Biochemist: The target is the Mth938-like domain-containing protein.

Target sequence: MAWEAGQGHYPYQATIDAYGDGGFRFAEMSHRGSLICLPSGMYAWHVEAAGDVTLVSLARVIESADNIDVLLIGMGPDIAAIPPEIRATLREKGVIVEAVSTGSAIRTYNVLLAENRAVGAALISVEKAR

Starting binder: DNNWVIVRRSRVLTLSYDEFEAIRAELEADPDKRITVTIGGETVTITAEQLRDIEGFIMRLDPDDDREYYVYVFQVEVDGEPRPVRVVRPVQ

Co-folded model of the target and the binder:
């Protein structure tokens, strides 16, 4: 069977080991760009700034709403508000949303995942030290 | 290295590409076989079901190294808990 690289994604949920330099480390690998973390796996996310967090950009999370109770949104280096429609839409699907800085989101996400909670994350990448 | 904030340190079980291909070929020839191997100090059993439908993807391993790798991941059981096993090979 031929391997079709680039078609897949990391197929398991993982904790985040490090962030910075525009990316994240998990499972001893480096991912550049923003990241969505779900029970179905770890996915590239095209959002680069807090202003791009919308119902459309969160579509993959919304499609998985039945599989999570909590979504951590990492808004980048600073706290930013999310549109009220995001919180309302996800609450209707049984998902509690917490929008915080990316570092805070990672720490909470890692704790909840370690407690076997049904948790997801949508993490905007940040630059550190630059 | 100053560009990263370390939050935690985790380790994954890593199986060499040569061993993975040998195991996969053996299980293709005899799908009911159970193969016992040691990975990262853990003794695990690999079966054809665990390797079913693996889809490879491309990822970087080191943050300061631009080399890309084909990555394959499957799950085994260690002490009653699922653990991912990672297989990598350089992009050709």
């Amino acid at each position: 069977m031929a391997w079709e690289a680039g078609q897949g994604h990391y197929p398991y949920q993982a904790t985040i080991d490090a962030y910075g330099d525009g990316g994240f480390r998990f499972a001893e690998m480096s991912h550049r760009g923003s990241l969505i973390c779900l029970p179905s796996g770890m996915y590239a996310w095209h959002v680069e700034a807090a202003g791009d967090v919308t119902l459309v950009s969160l579509a993959r999370v919304i499609e998985s709403a039945d599989n999570i109770d909590v979504l951590l949104i990492g808004m980048g280096p600073d706290i930013a508000a999310i549109p009220p429609e995001i919180r309302a839409t996800l609450r209707e699907k049984g998902v509690i949303v917490e929008a915080v800085s990316t570092g805070s989101a990672i720490r909470t996400y890692n704790v909840l995942l370690a407690e076997n909670r049904a948790v997801g994350a949508a993490l905007i990448s940040v630059e550190k030290a630059r | 290295d100053n560009n990263w904030v370390i939050v935690r340190r985790s380790r994954v079980l890593t199986l060499s590409y040569d061993e993975f291909e040998a195991i996969r070929a053996e299980l293709e020839a005899d799908p009911d076989k159970r193969i016992t191997v040691t990975i990262g100090g853990e003794t695990v059993t690999i079966t054809a079901e665990q390797l079913r439908d693996i889809e490879g993807f491309i990822m970087r391993l080191d943050p300061d190294d631009d080399r890309e790798y084909y990555v394959y991941v499957f799950q085994v059981e260690v002490d009653g808990e699922p653990r991912p096993v990672r297989v990598v090979r350089p992009v050709q």

Structural biologist: All structures and binding effects here come from computer predictions, not measurements.

Biochemist: The first mutant is V88S, in the binder's fifth strand. What does it do?

Structural biologist: Val88 has no steady contact with the target. The substitution is expected to make little difference, so the baseline stays. Ser88 makes no lasting contact either, which probably explains the tolerance.

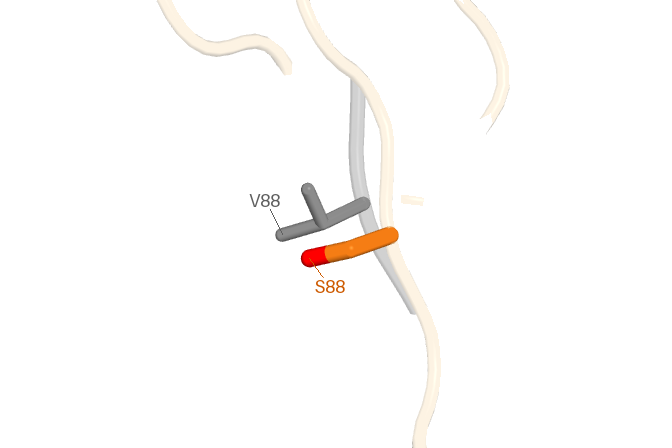
V88S, with no target residue near enough to draw; close-ups show old side chains in gray, new ones in orange and target residues in blue. Throughout, dashed lines are the polar contacts of just the one model drawn; the text goes by what most predictions agree on, which may be fewer bonds.

Biochemist: What about L61Y+P63E+Q75R?

Structural biologist: In one binder loop, Leu61's backbone hydrogen-bonds to the target's Arg25, and Pro63 rests against that arginine. Gln75, in the fourth strand, touches and hydrogen-bonds to the target's Tyr12. This mutant is far less likely to bind, by the model. It cannot be placed reliably, and no single substitution can be blamed.

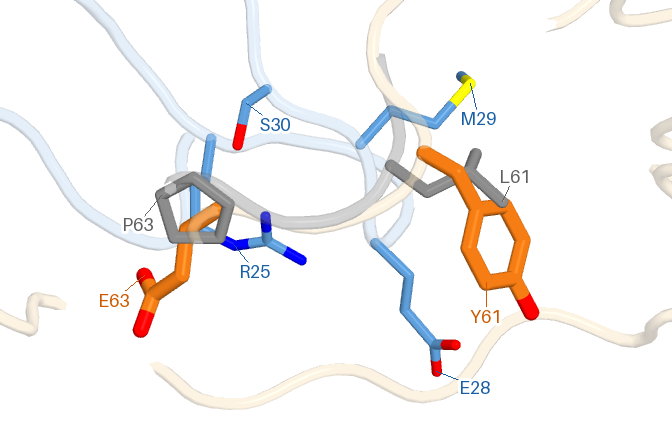
L61Y and P63E beside the target's Arg25, Glu28, Met29 and Ser30.

Biochemist: And F74D?

Structural biologist: Phe74, in the fourth strand, only grazes the target's Tyr12. Aspartate is expected to hurt badly, leaving no dependable pose. So slight a contact doesn't explain that; perhaps the ring supports the binder's own core, where a charge would be costly.

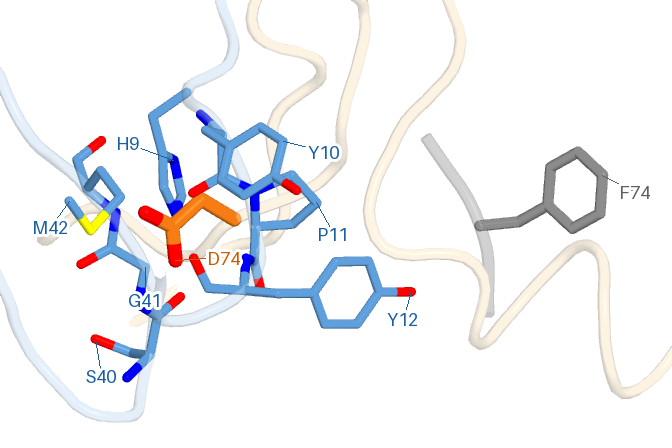
F74D laid onto the earlier pose, near the target's His9 to Tyr12 and Ser40 to Met42.

Biochemist: How does W4H+I58F+Y72R fare?

Structural biologist: The binder's Trp4 lies across the target's Ala18 to Asp21 and Gly23 to Arg25. Ile58 meets the target's Ala5, and Tyr72 its Trp3. The mutant is expected to be a weaker binder. The pose shifts: Phe58 meets the target's Gly6 and Arg72 still reaches Trp3, but His4 finds no steady partner, and the binder's Val5 loses its backbone pairing with Tyr19. The smaller ring may anchor that end poorly, though it isn't tested alone.

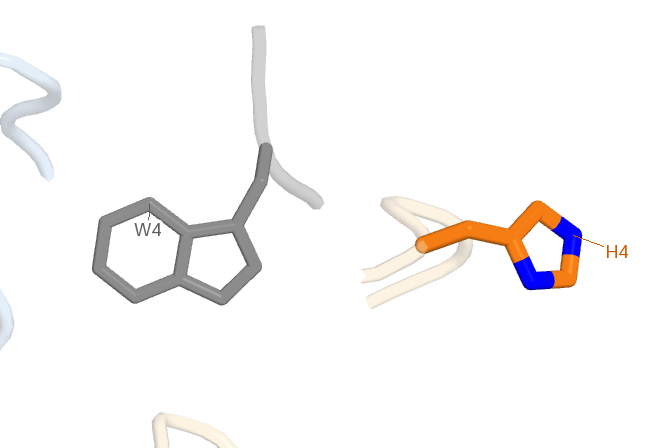
W4H with the old binder laid onto the new pose and no target residue close enough to draw.

Biochemist: What happens with L61Q?

Structural biologist: Leu61 holds the target's Arg25 through its backbone. By the model, the mutant is about as likely to bind as the baseline, which stays. Gln61 touches the target's Met29 and its backbone bonds to Ser30, while a few contacts elsewhere lapse. The gains and losses may simply cancel.

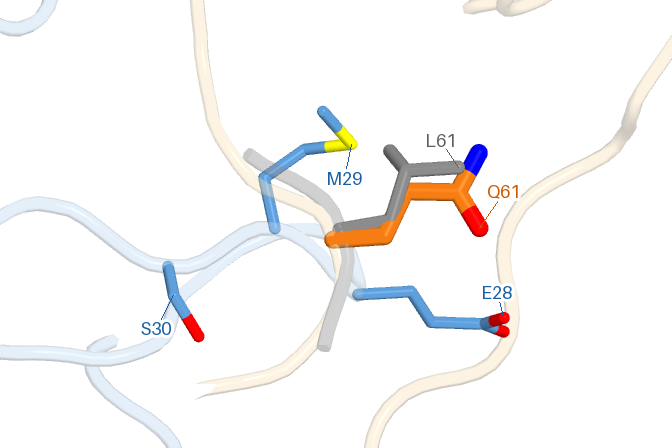
L61Q beside the target's Glu28, Met29 and Ser30.

Biochemist: And R60I+L61I+Y70V?

Structural biologist: Besides Leu61, this changes Arg60, which pairs backbones with the target's Ser30 near the like-charged Arg32, and Tyr70, which touches the target's Ala5. The combination is expected to hurt greatly. Both isoleucines keep their backbone bonds and add contacts, but Val70 no longer reaches the target, and the binder's Arg86 loses its bond to Ala27. These modest changes don't account for so large a drop.

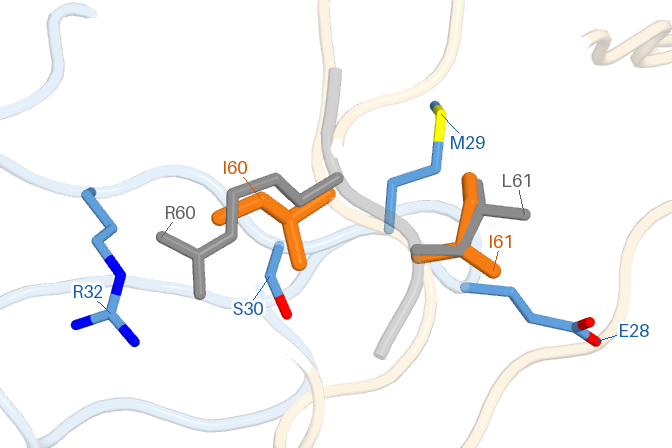
R60I and L61I with the target's Glu28, Met29, Ser30 and Arg32.

Biochemist: What does V7A+I54M+L61S do?

Structural biologist: Val7 pairs backbones with the target's Asp17 and nestles against its Tyr19 and Ile106. Ile54 brushes the target's Trp3, and Leu61 bonds to Arg25. A much weaker binder is expected, with no trustworthy pose. Alanine would cover less of that hydrophobic patch, but the other substitutions could matter as much.

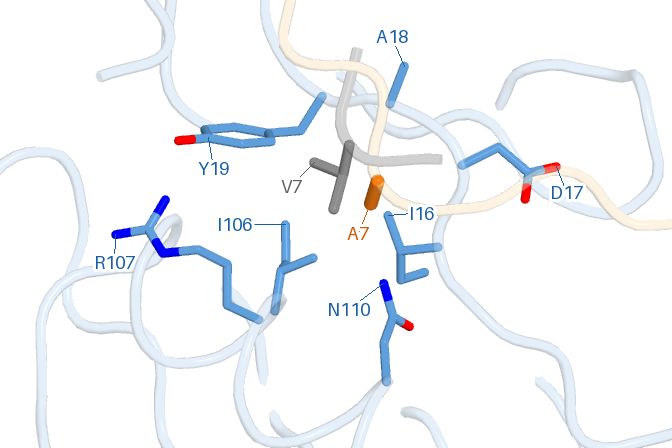
V7A near the target's Ile16 to Tyr19, Ile106, Arg107 and Asn110.

Biochemist: How about N3D+D62Y+F74H?

Structural biologist: Asn3 hydrogen-bonds to the target's Asp21. Asp62 skims the target's Arg25 and Ser30, and Phe74 its Tyr12. Binding becomes far less likely, by the model, and the placement is uncertain. Asp3 could repel Asp21, and Phe74 is again replaced by something polar; either might contribute.

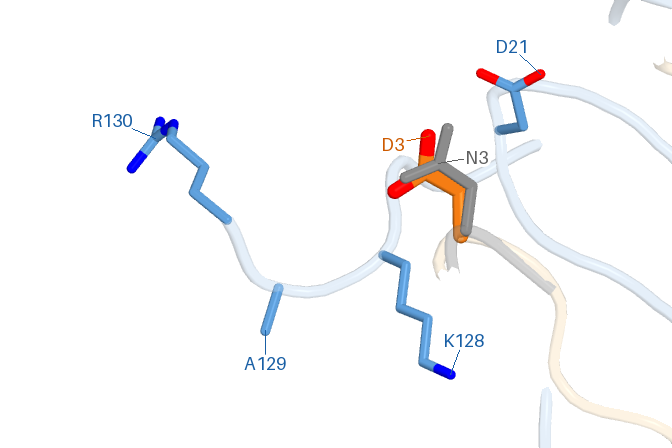
N3D with the target's Asp21, Lys128, Ala129 and Arg130.

Biochemist: And F57M+I58L+R60G?

Structural biologist: Phe57, in the third strand, sits against the target's Gly8, His9, Tyr10 and Met29. Ile58 touches the target's Ala5, and Arg60 pairs with its Ser30. Together the substitutions are expected to hurt severely, and no convincing complex emerges. Losing the ring or loosening the backbone with glycine are possible causes that can't be separated here.

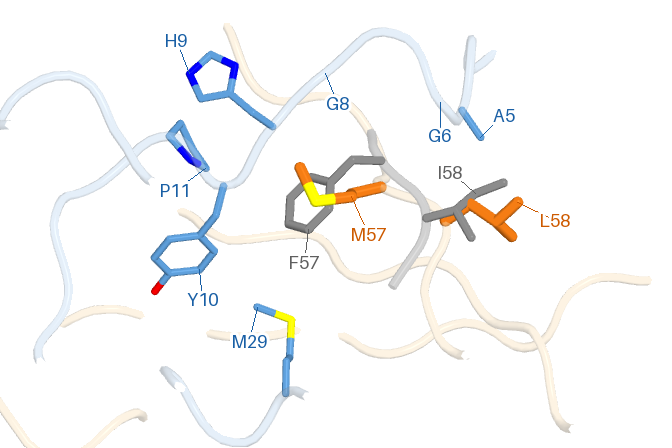
F57M and I58L laid onto the earlier pose, near the target's Ala5, Gly6, Gly8 to Pro11 and Met29.

Biochemist: What does Q75R do alone?

Structural biologist: Gln75 leans on the target's Tyr12 and bonds to it through the backbone. The mutant is expected to be a stronger binder and becomes the baseline. Arg75 keeps both interactions, and the binder's Arg60 now also rests against Ser30. Arginine may suit the aromatic ring, though the contacts hardly explain the gain. This also points to L61Y or P63E as the trouble in the earlier combination.

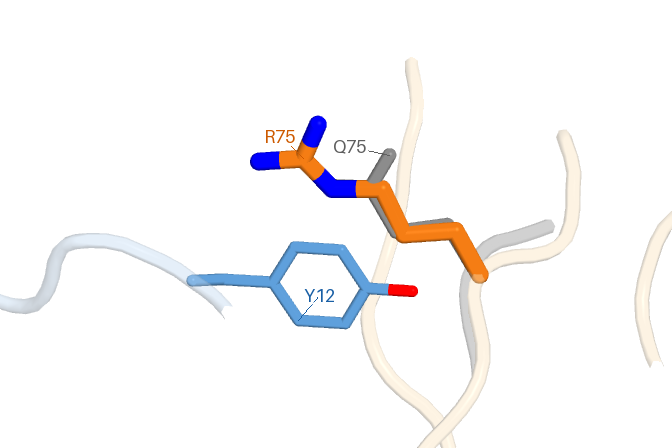
Q75R beside the target's Tyr12.

Biochemist: With Arg75 in place, what about R8N+G56S+D62Q?

Structural biologist: Arg8 hydrogen-bonds to the target's Thr15 and has a salt bridge and backbone pairing with its Asp17. The binder's Gly56 pairs backbones with the target's Gly8, and Asp62 is marginal. This mutant is more likely to bind, by the model, so all three carry forward. Asn8 gives up the salt bridge but hydrogen-bonds to Thr15 and Asp17. Ser56 adds a bond to the target's Gly6 backbone, both backbone pairings survive, and Gln62 stays peripheral. Short polar side chains may fit these edges well, but the credit belongs to the set.

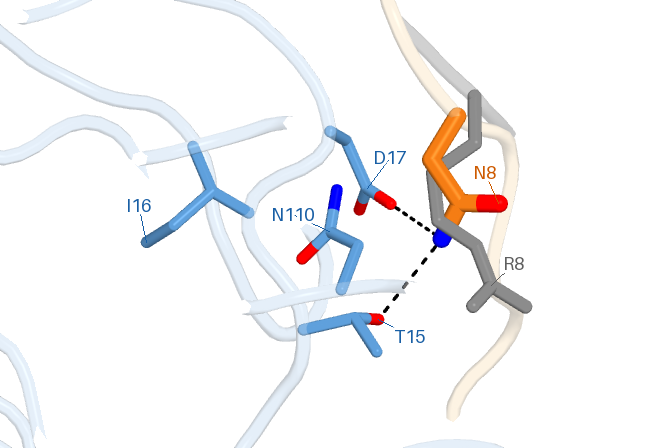
R8N with the target's Thr15, Ile16, Asp17 and Asn110.

Biochemist: From that baseline, how does I6N+V7E+R89F fare?

Structural biologist: Ile6 hardly meets the target, Val7 lies along its Asp17 and Tyr19, and Arg89 rests on its Trp3 and bonds to that residue's backbone. The mutant is expected to be a far weaker binder. Asn6 and Glu7 make only glancing contact, Phe89 makes no steady contact, and the backbone pairings with Asp17 and Tyr19 at binder positions 7 and 5 disappear. Repulsion between Glu7 and Asp17 may help peel that segment away.

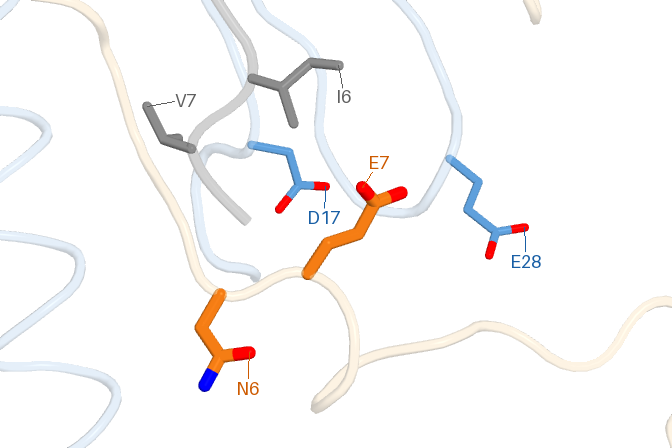
V7E and I6N with the old binder laid onto the new pose, near the target's Asp17 and Glu28.

Biochemist: And M59N?

Structural biologist: Met59, in the third strand, fits against the target's Met29, Ser30 and His31. Asparagine is expected to hurt greatly, and the binder has no reliable placement. Probably this site needs a long, flexible, nonpolar side chain, which a short amide cannot replace.

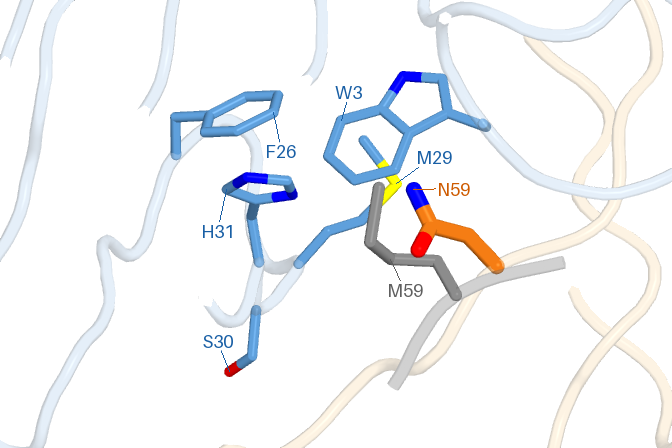
M59N among the target's Trp3, Phe26, Met29, Ser30 and His31.

Biochemist: What happens with W4D?

Structural biologist: In this baseline, Trp4 covers the target's Ala18, Gly20 and Arg25. By the model, the mutant is less likely to bind. Asp4 has no lasting contact, and the binder's Val5 and Val7 lose their backbone bonds to Tyr19 and Asp17. Histidine also lost contact here, suggesting that the broad tryptophan ring pins this segment down.

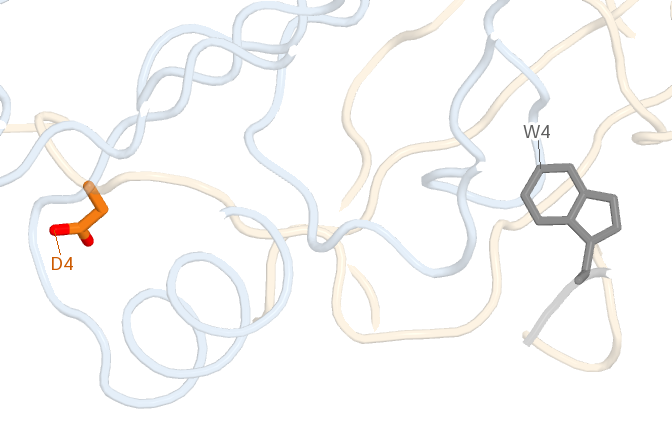
W4D with the old binder laid onto the new pose and no target residue within drawing range.

Biochemist: How about P84K?

Structural biologist: Pro84, in the fifth strand, touches the target's Tyr12. A much weaker binder is expected. Lys84 still meets Tyr12, and the binder's Pro63 gains contacts, but Ser56 loses its bonds to the target's Gly6 and Gly8, and Phe57 slips off Gly8. Proline's compact rigidity may help keep the sheet aligned with that target loop.

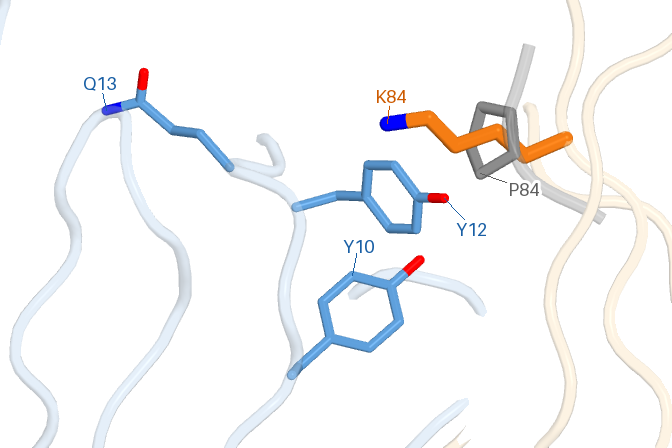
P84K near the target's Tyr10, Tyr12 and Gln13.

Biochemist: And I6V+F57R+R89K?

Structural biologist: Ile6 brushes the target's Asp17 and Ala18, Phe57 sits between its Gly8 to Tyr10 stretch and Met29, and Arg89 holds its Trp3. This mutant is far less likely to bind, by the model, and no pose is credible. Putting a charge in Phe57's largely nonpolar site is the most drastic change, although it isn't isolated.

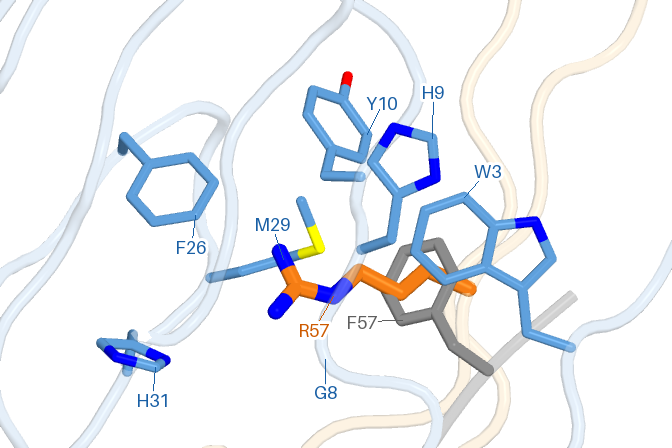
F57R among the target's Trp3, Gly8 to Tyr10, Phe26, Met29 and His31.

Biochemist: What does V12I+M59V+D66E do?

Structural biologist: Val12 touches the target's Ala27 and Glu28, with a backbone bond to the latter. Met59 contacts the target's Met29 to His31, and Asp66 grazes its Arg32. The set is expected to hurt badly, with no well-defined complex. Valine, like asparagine, may be too short at position 59, but the other changes could contribute.

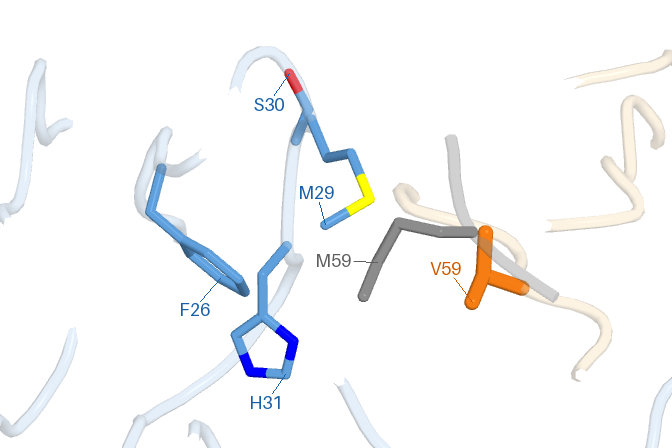
M59V laid onto the earlier pose, beside the target's Phe26, Met29, Ser30 and His31.

Biochemist: And L61F?

Structural biologist: Leu61 still bonds to the target's Arg25 through its backbone. The mutant is expected to be a far weaker binder, and its position on the target is unresolved. Since glutamine was tolerated earlier, a rigid ring probably crowds this site. That would fit the L61Y combination too, though it doesn't explain those containing isoleucine or serine.

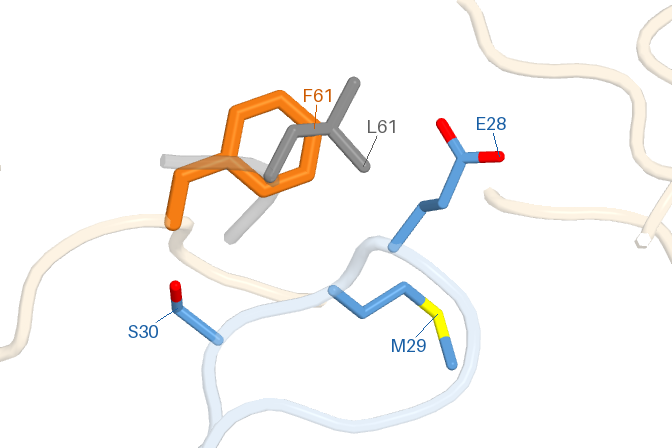
L61F laid onto the earlier pose, near the target's Glu28, Met29 and Ser30.

Biochemist: Which design is best overall?

Structural biologist: The one carrying R8N+G56S+D62Q+Q75R. Its interface is confidently predicted, and it is expected to be a much stronger binder than the starting design.

Final binder: DNNWVIVNRSRVLTLSYDEFEAIRAELEADPDKRITVTIGGETVTITAEQLRDIESFIMRLQPDDDREYYVYVFRVEVDGEPRPVRVVRPVQ

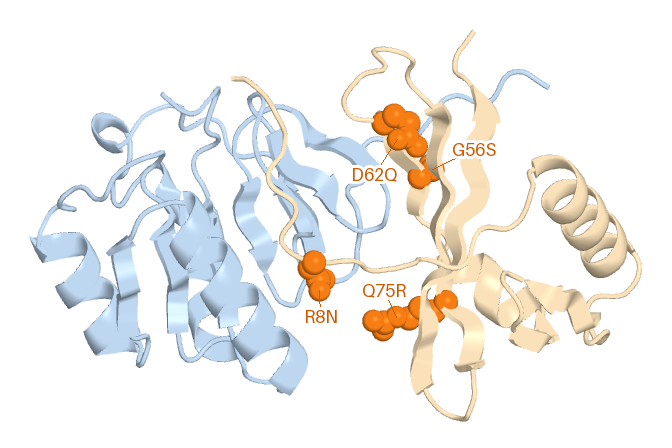
The final complex, with the target pale blue, the binder pale orange and side chains that differ from the start as orange spheres.

Biochemist: So what does this target want from a binder?

Structural biologist: The predictions favor backbone pairing reinforced by well-fitted side chains. Binder positions 5, 7, 56 and 60 pair with the target's Tyr19, Asp17, Gly8 and Ser30, respectively. Single substitutions support a broad aromatic at 4, a long nonpolar side chain at 59, and arginine at 75 and proline at 84 beside the target's Tyr12. They also support keeping Phe74, possibly for the fold.

Evidence from combinations is less certain. It favors short hydrogen-bonding side chains at 8 and 56, valine at 7, phenylalanine at 57 and arginine at 89 against the target's Trp3. Position 88 tolerates serine, and 61 tolerates glutamine.

The predictions argue against aromatic rings at 61, shortening Met59, aspartate at 4 or 74, lysine at 84 and, more tentatively, acidic side chains facing the target's Asp17 or Asp21.